Biochemist: The target is a bacterial DUF448 domain-containing protein, with this sequence: MPGSRIIERRCVVTREVGDRDALVRLVRDPEGRVFVDYNHRLPGRGAWVTPRRDCLELLERKPGMLQRPLRGKVDTAGLLERVRAANIRAVEDALTLAARSGVLVGGKDGVRAALSQQEAAALVLASDISPRRGEDLRGRAKDLPCFTLHLDTATLGHRLGKGPRAALAVRRSKISRRLLRELRRQELLR

The starting minibinder is: MTKEELKEEKKIEKLLKKLIKKMSPDELPFLTKKEIREIAKKWAKWIMNNPELLKEYKKIVKRMKR

A model of the two together, with the target as the first chain:
Amino acid sequence: MPGSRIIERRCVVTREVGDRDALVRLVRDPEGRVFVDYNHRLPGRGAWVTPRRDCLELLERKPGMLQRPLRGKVDTAGLLERVRAANIRAVEDALTLAARSGVLVGGKDGVRAALSQQEAAALVLASDISPRRGEDLRGRAKDLPCFTLHLDTATLGHRLGKGPRAALAVRRSKISRRLLRELRRQELLR
Amino acid sequence: MTKEELKEEKKIEKLLKKLIKKMSPDELPFLTKKEIREIAKKWAKWIMNNPELLKEYKKIVKRMKR
Repeated sequence: MPGSRIIERRCVVTREVGDRDALVRLVRDPEGRVFVDYNHRLPGRGAWVTPRRDCLELLERKPGMLQRPLRGKVDTAGLLERVRAANIRAVEDALTLAARSGVLVGGKDGVRAALSQQEAAALVLASDISPRRGEDLRGRAKDLPCFTLHLDTATLGHRLGKGPRAALAVRRSKISRRLLRELRRQELLR
Repeated sequence: MTKEELKEEKKIEKLLKKLIKKMSPDELPFLTKKEIREIAKKWAKWIMNNPELLKEYKKIVKRMKR
């Protein structure tokens, strides 16, 4: 039997059951405002949704889909952009944690070595990496997931306490799981 | 309403104000400080008046203590 540590919830849009930590929680206040409870901290009735663009766009078009699970009428204006904003912040926080935990490989030679030695779980690129450099690294990462951040080279380096960073390799580690989850969510939210 | 219930309602109200204030401007519709206080007050009363909501609140608070 699967471990008892997995908590499952059903997505209100797809009706599929999945890991709670893979879903976003939506909570209604008494006036019908919807809050994005990204960290699962708000008290109240919750509904769960896959953090994917089409799911959130559907909820914006058809807020009535939330009426039964949230026990009332709701206002879903701007829901997609609000989930995107929460995800961006979560990516930034997860990057900081990953950097302090030693699971990010930076530098031209370090990234290339990590990719060639199969030590990486993912390639991460700054928003302003040159197309030539980005294409070369994506080729070296062939089967690995590749993510482009909202952060430019200078900002990424600064957040990591380093000089400019155009690319990072994310090591295979349990500590990397949160960063990778948030990056995959970012792709789904596009 | 009992003295204990009023204390619990105020705890919920304080928690809600804290959580909502920590959300980024991009995550919130255009809410003023006054509106946040009013939302938190109404929300706390709503939770106290709905046993299912109070149960969910208590689960969340227990998780946050970790």

Where do they meet?

Structural biologist: Mainly on a target patch formed by Val27 to Pro30, Phe35, and the loop holding Leu42 and Pro43. The binder covers it with side chains from three helices and a loop. Around it lie many target arginines, including Arg20, Arg33, Arg41 and Arg89. Every structure and outcome we discuss is computed, and none is a laboratory measurement.

Biochemist: Is L19P+S24E+I47V likely to improve, impair or maintain binding?

Structural biologist: It likely impairs it severely, and no reliable complex is predicted. In the starting binder, Leu19 lies against target Arg41 and Leu42, Ile47 meets target Pro43, and Ser24 has no steady partner. Proline may disrupt the first helix, but the three changes cannot be separated.

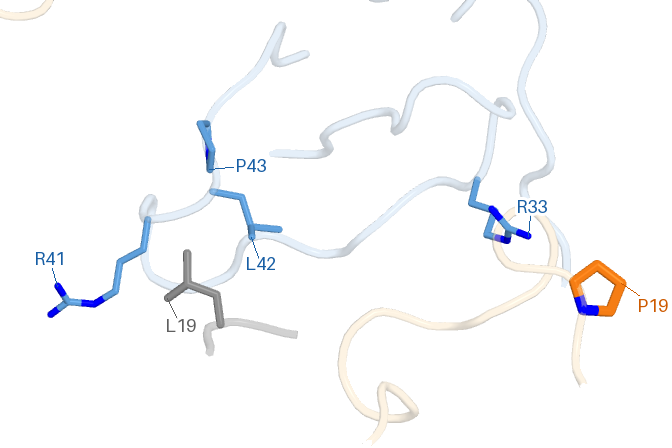
L19P overlaid on the earlier pose near target Arg41, Leu42 and Pro43, with the old side chain gray, the new one orange and target residues blue. Dashes in these pictures mark polar contacts in a single prediction; a bond that most other predictions lack is treated as absent in the text.

Biochemist: What does L16Q+I39S+M64T do to binding?

Structural biologist: It greatly weakens predicted binding. The binder's Gln16 loses the contact leucine made with target Pro43, and Ser39 only grazes target Arg33, where isoleucine rested on both Asp29 and Arg33. Thr64 sits closer against target Arg41, but the binder shifts and its Leu19 and Ile20 lose their partners. Making two hydrophobic contact residues polar is a plausible cause.

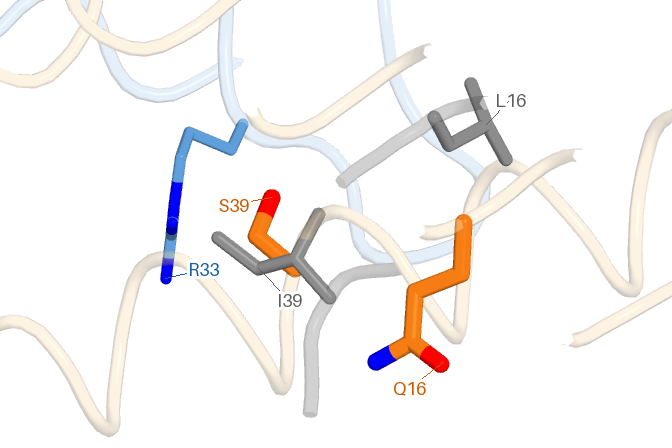
I39S and L16Q with target Arg33, the old binder overlaid on the new pose.

Biochemist: Would you class S24D+I47F+E52F as affinity-enhancing, affinity-reducing or neutral?

Structural biologist: Strongly affinity-reducing in the prediction, with no dependable placement of the binder. Losing Glu52 removes a salt bridge to target Arg45, and phenylalanine may be too bulky where Ile47 meets target Pro43. Neither explanation is tested alone.

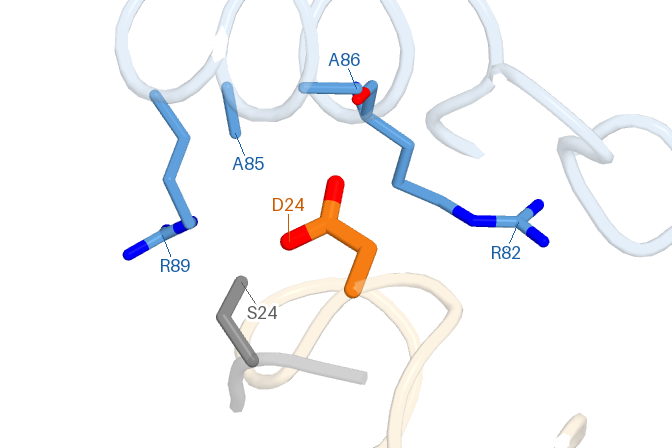
S24D overlaid on the earlier pose near target Arg82, Ala85, Ala86 and Arg89.

Biochemist: Does W46F weaken or strengthen the association?

Structural biologist: It is predicted to weaken it greatly. The binder's Trp46 spans target Arg28, Asp29 and Pro30, whereas phenylalanine makes no lasting contact. The hydrogen bond from binder Trp43 to the backbone of target Pro43 also goes. The larger indole ring seems necessary to reach this surface.

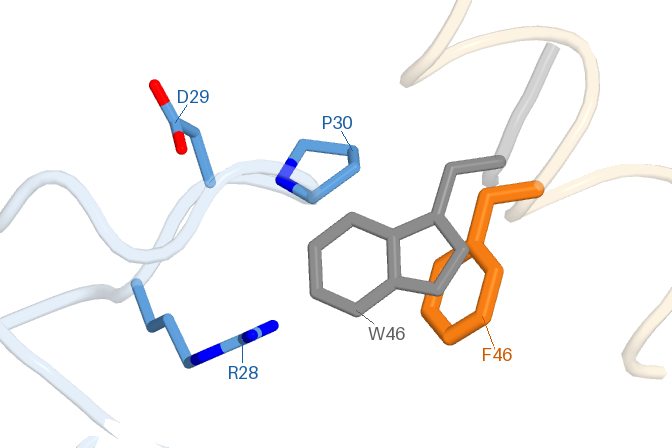
W46F beside target Arg28, Asp29 and Pro30.

Biochemist: How would M23I change the interaction?

Structural biologist: The prediction is that it would weaken it. The binder's Met23 lies against target Phe35 and Leu42, but isoleucine meets Arg41 instead, and binder Leu28 also leaves Phe35. A long, flexible side chain apparently fits this hydrophobic spot better than a shorter, branched one.

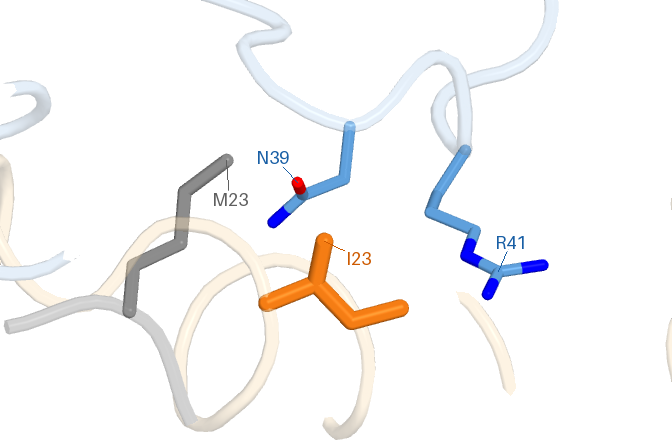
M23I near target Asn39 and Arg41, the old binder overlaid on the new pose.

Biochemist: Does E27D cost us anything in binding?

Structural biologist: Yes, predicted binding drops. The binder's Glu27 touches target Ala86 and forms a salt bridge with Arg89. Aspartate instead pairs with target Arg82 and hydrogen-bonds to the backbone of Val36. The charge is unchanged, so glutamate's extra reach probably matters, and the new contacts do not appear to compensate.

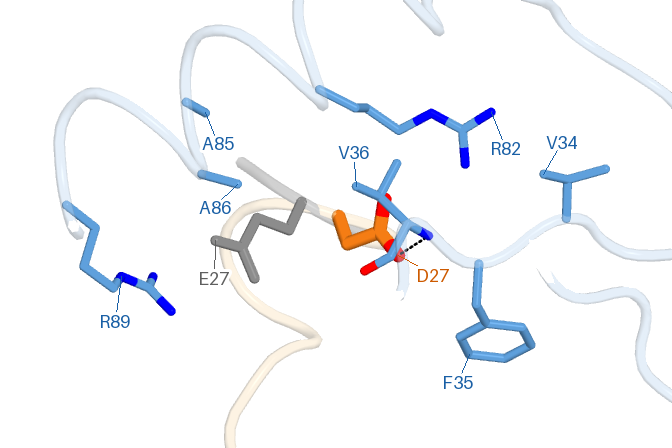
E27D among target Val36, Arg82, Ala86 and Arg89.

Biochemist: What is your estimate for I20P+K42R+W43L?

Structural biologist: It likely impairs binding badly, and no convincing bound arrangement emerges. The binder's Trp43 normally nestles among target Val27, Asp29, Pro30, Phe35 and Leu42, and leucine can neither fill that space nor donate its hydrogen bond. Proline also replaces the helical Ile20, which contacts target Phe35. Either could be enough, while arginine at least keeps the charge Lys42 offers target Glu31.

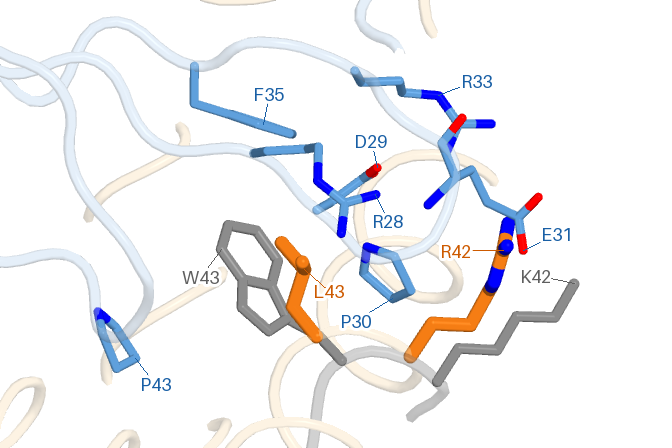
W43L and K42R overlaid on the earlier pose near target Asp29, Pro30, Glu31 and Phe35.

Biochemist: What happens to binding with Y57F?

Structural biologist: Predicted binding weakens sharply. Both rings lie against target Pro43, yet elsewhere binder Leu19, Glu27 and Leu28 lose contacts with target Arg41, Arg89 and Phe35, respectively. The hydroxyl seems to matter, but the contacts at this position do not explain why.

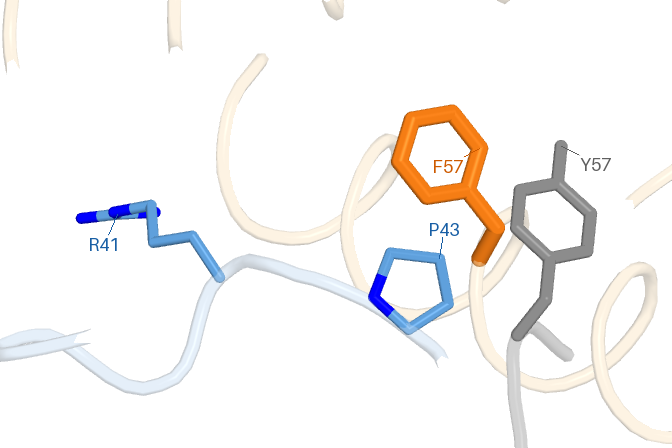
Y57F beside target Arg41 and Pro43.

Biochemist: How would you classify I39P for affinity?

Structural biologist: As markedly affinity-reducing, with no trustworthy complex modelled. The change removes an isoleucine resting on target Asp29 and Arg33. Proline also lacks a backbone amide hydrogen, so it may distort the binder's second helix, which carries both interface tryptophans.

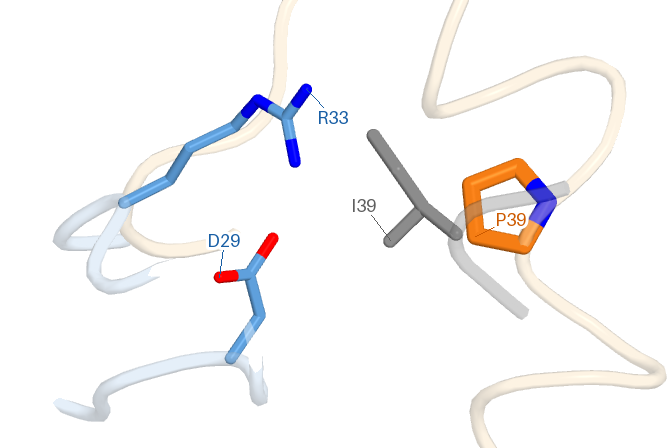
I39P overlaid on the earlier pose near target Asp29 and Arg33.

Biochemist: Does S24P+D26E+L31F strengthen or weaken the association?

Structural biologist: It weakens the modelled association, despite closer contacts. The binder's Pro24 reaches target Ala85, Ala86 and Arg89, Glu26 settles against target Arg82 and Ala85, and Phe31 meets target Arg33. The original residues touched lightly at most. However, binder Glu27 loses its salt bridge to target Arg89, which may outweigh those gains.

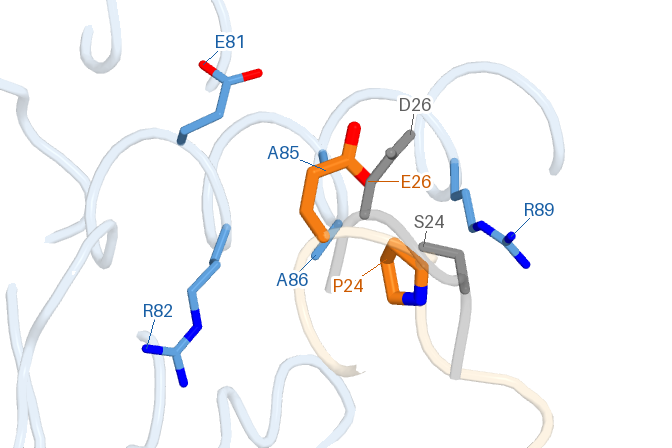
D26E and S24P beside target Arg82, Ala85, Ala86 and Arg89.

Biochemist: How would L31K+E56K+Y57R alter the interaction?

Structural biologist: It would be expected to weaken it greatly, and the binder finds no reliable position. Tyr57's ring is lost from target Pro43, while Leu31 and Glu56 had only glancing contacts. All three changes add positive charge facing an arginine-rich surface, so repulsion may contribute.

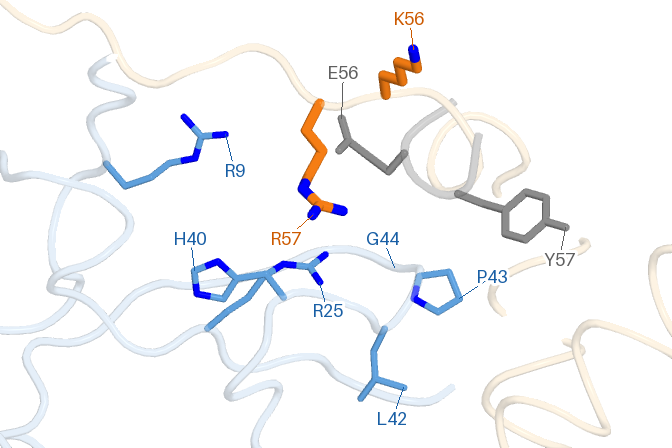
Y57R and E56K overlaid on the earlier pose near target Arg9, Arg25, Pro43 and Gly44.

Biochemist: Is there a binding cost to S24D+I47A+M64G?

Structural biologist: Yes, a large predicted loss, without a credible docked structure. Alanine offers target Pro43 much less surface than Ile47 does, and glycine may loosen the binder's last helix where Met64 brushed target Arg41. Every variant altering Ile47 so far has also altered Ser24, so their effects remain entangled.

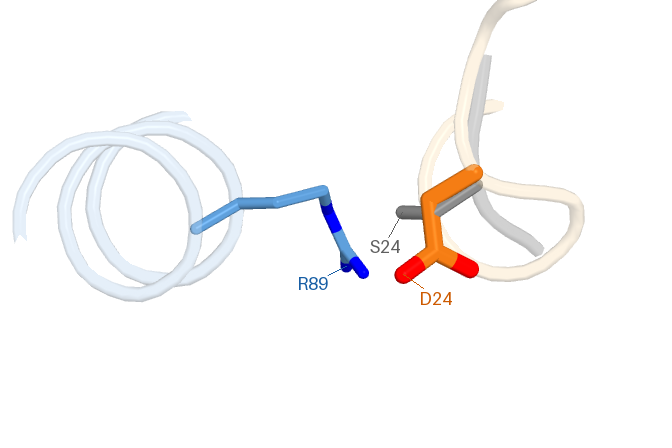
S24D overlaid on the earlier pose near target Arg89.

Biochemist: Should A44S improve, impair or maintain binding?

Structural biologist: It likely improves it, and this variant becomes the running best. Neither alanine nor serine at binder position 44 steadily touches the target. Elsewhere, binder Glu27, Pro29 and Phe30 gain contacts with target Ala85, Arg82 and Arg33, respectively, while binder Ile39 leaves Arg33. The effect is presumably indirect, and the contacts do not reveal its mechanism.

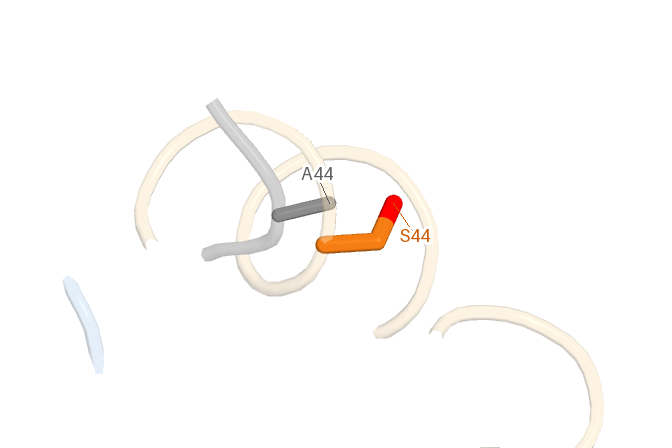
A44S, with no target residue close enough to be drawn.

Biochemist: With Ser44 in place, what does L31M+R63E+M64S do?

Structural biologist: It strengthens predicted binding, and all three changes join the running best. The binder's Arg63 hydrogen-bonded to the backbone of target His40, but sat near the like charges of Arg20 and Arg41. Glu63 instead forms salt bridges with target Arg9 and Arg20 and touches Ile7. Binder Met31 keeps leucine's contact with target Phe35 and adds Arg33, while Ser64 still meets target Arg41. Turning repulsion into attraction is an appealing explanation, though no variant isolates it.

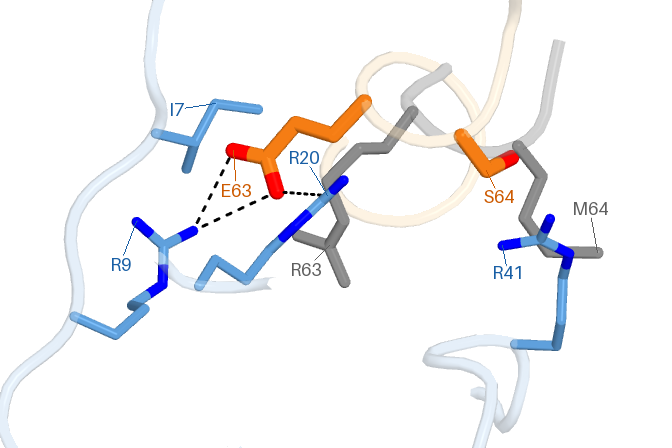
R63E and M64S near target Ile7, Arg9, Arg20 and Arg41, the old binder overlaid on the new pose.

Biochemist: On that background, is K42M affinity-enhancing, affinity-reducing or neutral?

Structural biologist: Heavily affinity-reducing, by prediction. Methionine still lies along target Pro30 and Glu31 and adds Asp29, but cannot form lysine's salt bridge with Glu31. The binder shifts, and its Leu16 and Ile20 come off target Pro43 and Phe35. That charge pair probably helps hold the binder in register.

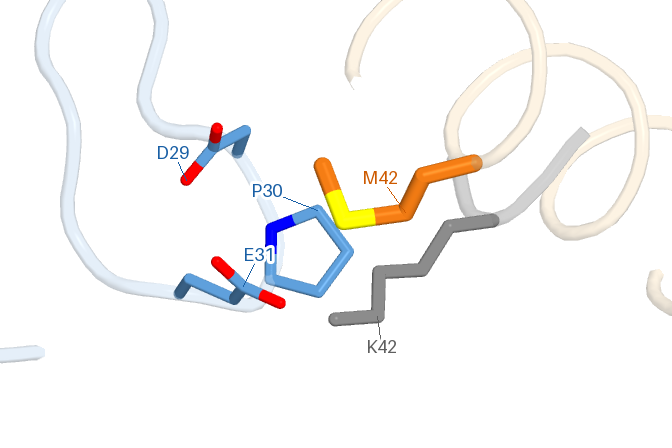
K42M beside target Asp29, Pro30 and Glu31.

Biochemist: Which design comes out best overall?

Structural biologist: The one carrying L31M+A44S+R63E+M64S. It is predicted to bind far better than the start, with a confidently modelled interface. Its sequence is: MTKEELKEEKKIEKLLKKLIKKMSPDELPFMTKKEIREIAKKWSKWIMNNPELLKEYKKIVKESKR

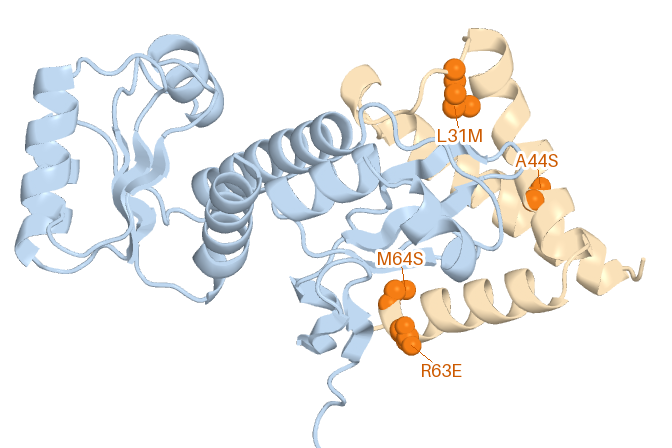
The final complex, with the target pale blue, the binder pale orange and side chains that differ from the start as orange spheres.

Biochemist: So what does this target want from a binder?

Structural biologist: The predictions favor a hydrophobic center with well-placed charges around it. The binder's Trp43 and Trp46 cover the target from Val27 to Pro30, with Trp43 also reaching Phe35 and Leu42. Binder Leu16, Ile47 and Tyr57 surround target Pro43, while Ile20, Met23, Leu28 and Met31 cover target Phe35. Single changes support tryptophan at binder position 46, methionine at 23, tyrosine at 57 and serine at the noncontacting position 44.

At the rim, they favor binder Glu27 reaching target Arg89 and binder Lys42 pairing with target Glu31. Binder Glu63 facing target Arg9 and Arg20 also looks favorable, though its evidence is shared with two other changes.

They disfavor proline within the interface helices, smaller or polar replacements for the central hydrophobic residues, and probably added positive charge opposite the target's arginines. Even conservative swaps can be costly here, and extra contacts do not appear to make up for losing the salt bridge to target Arg89 or Glu31.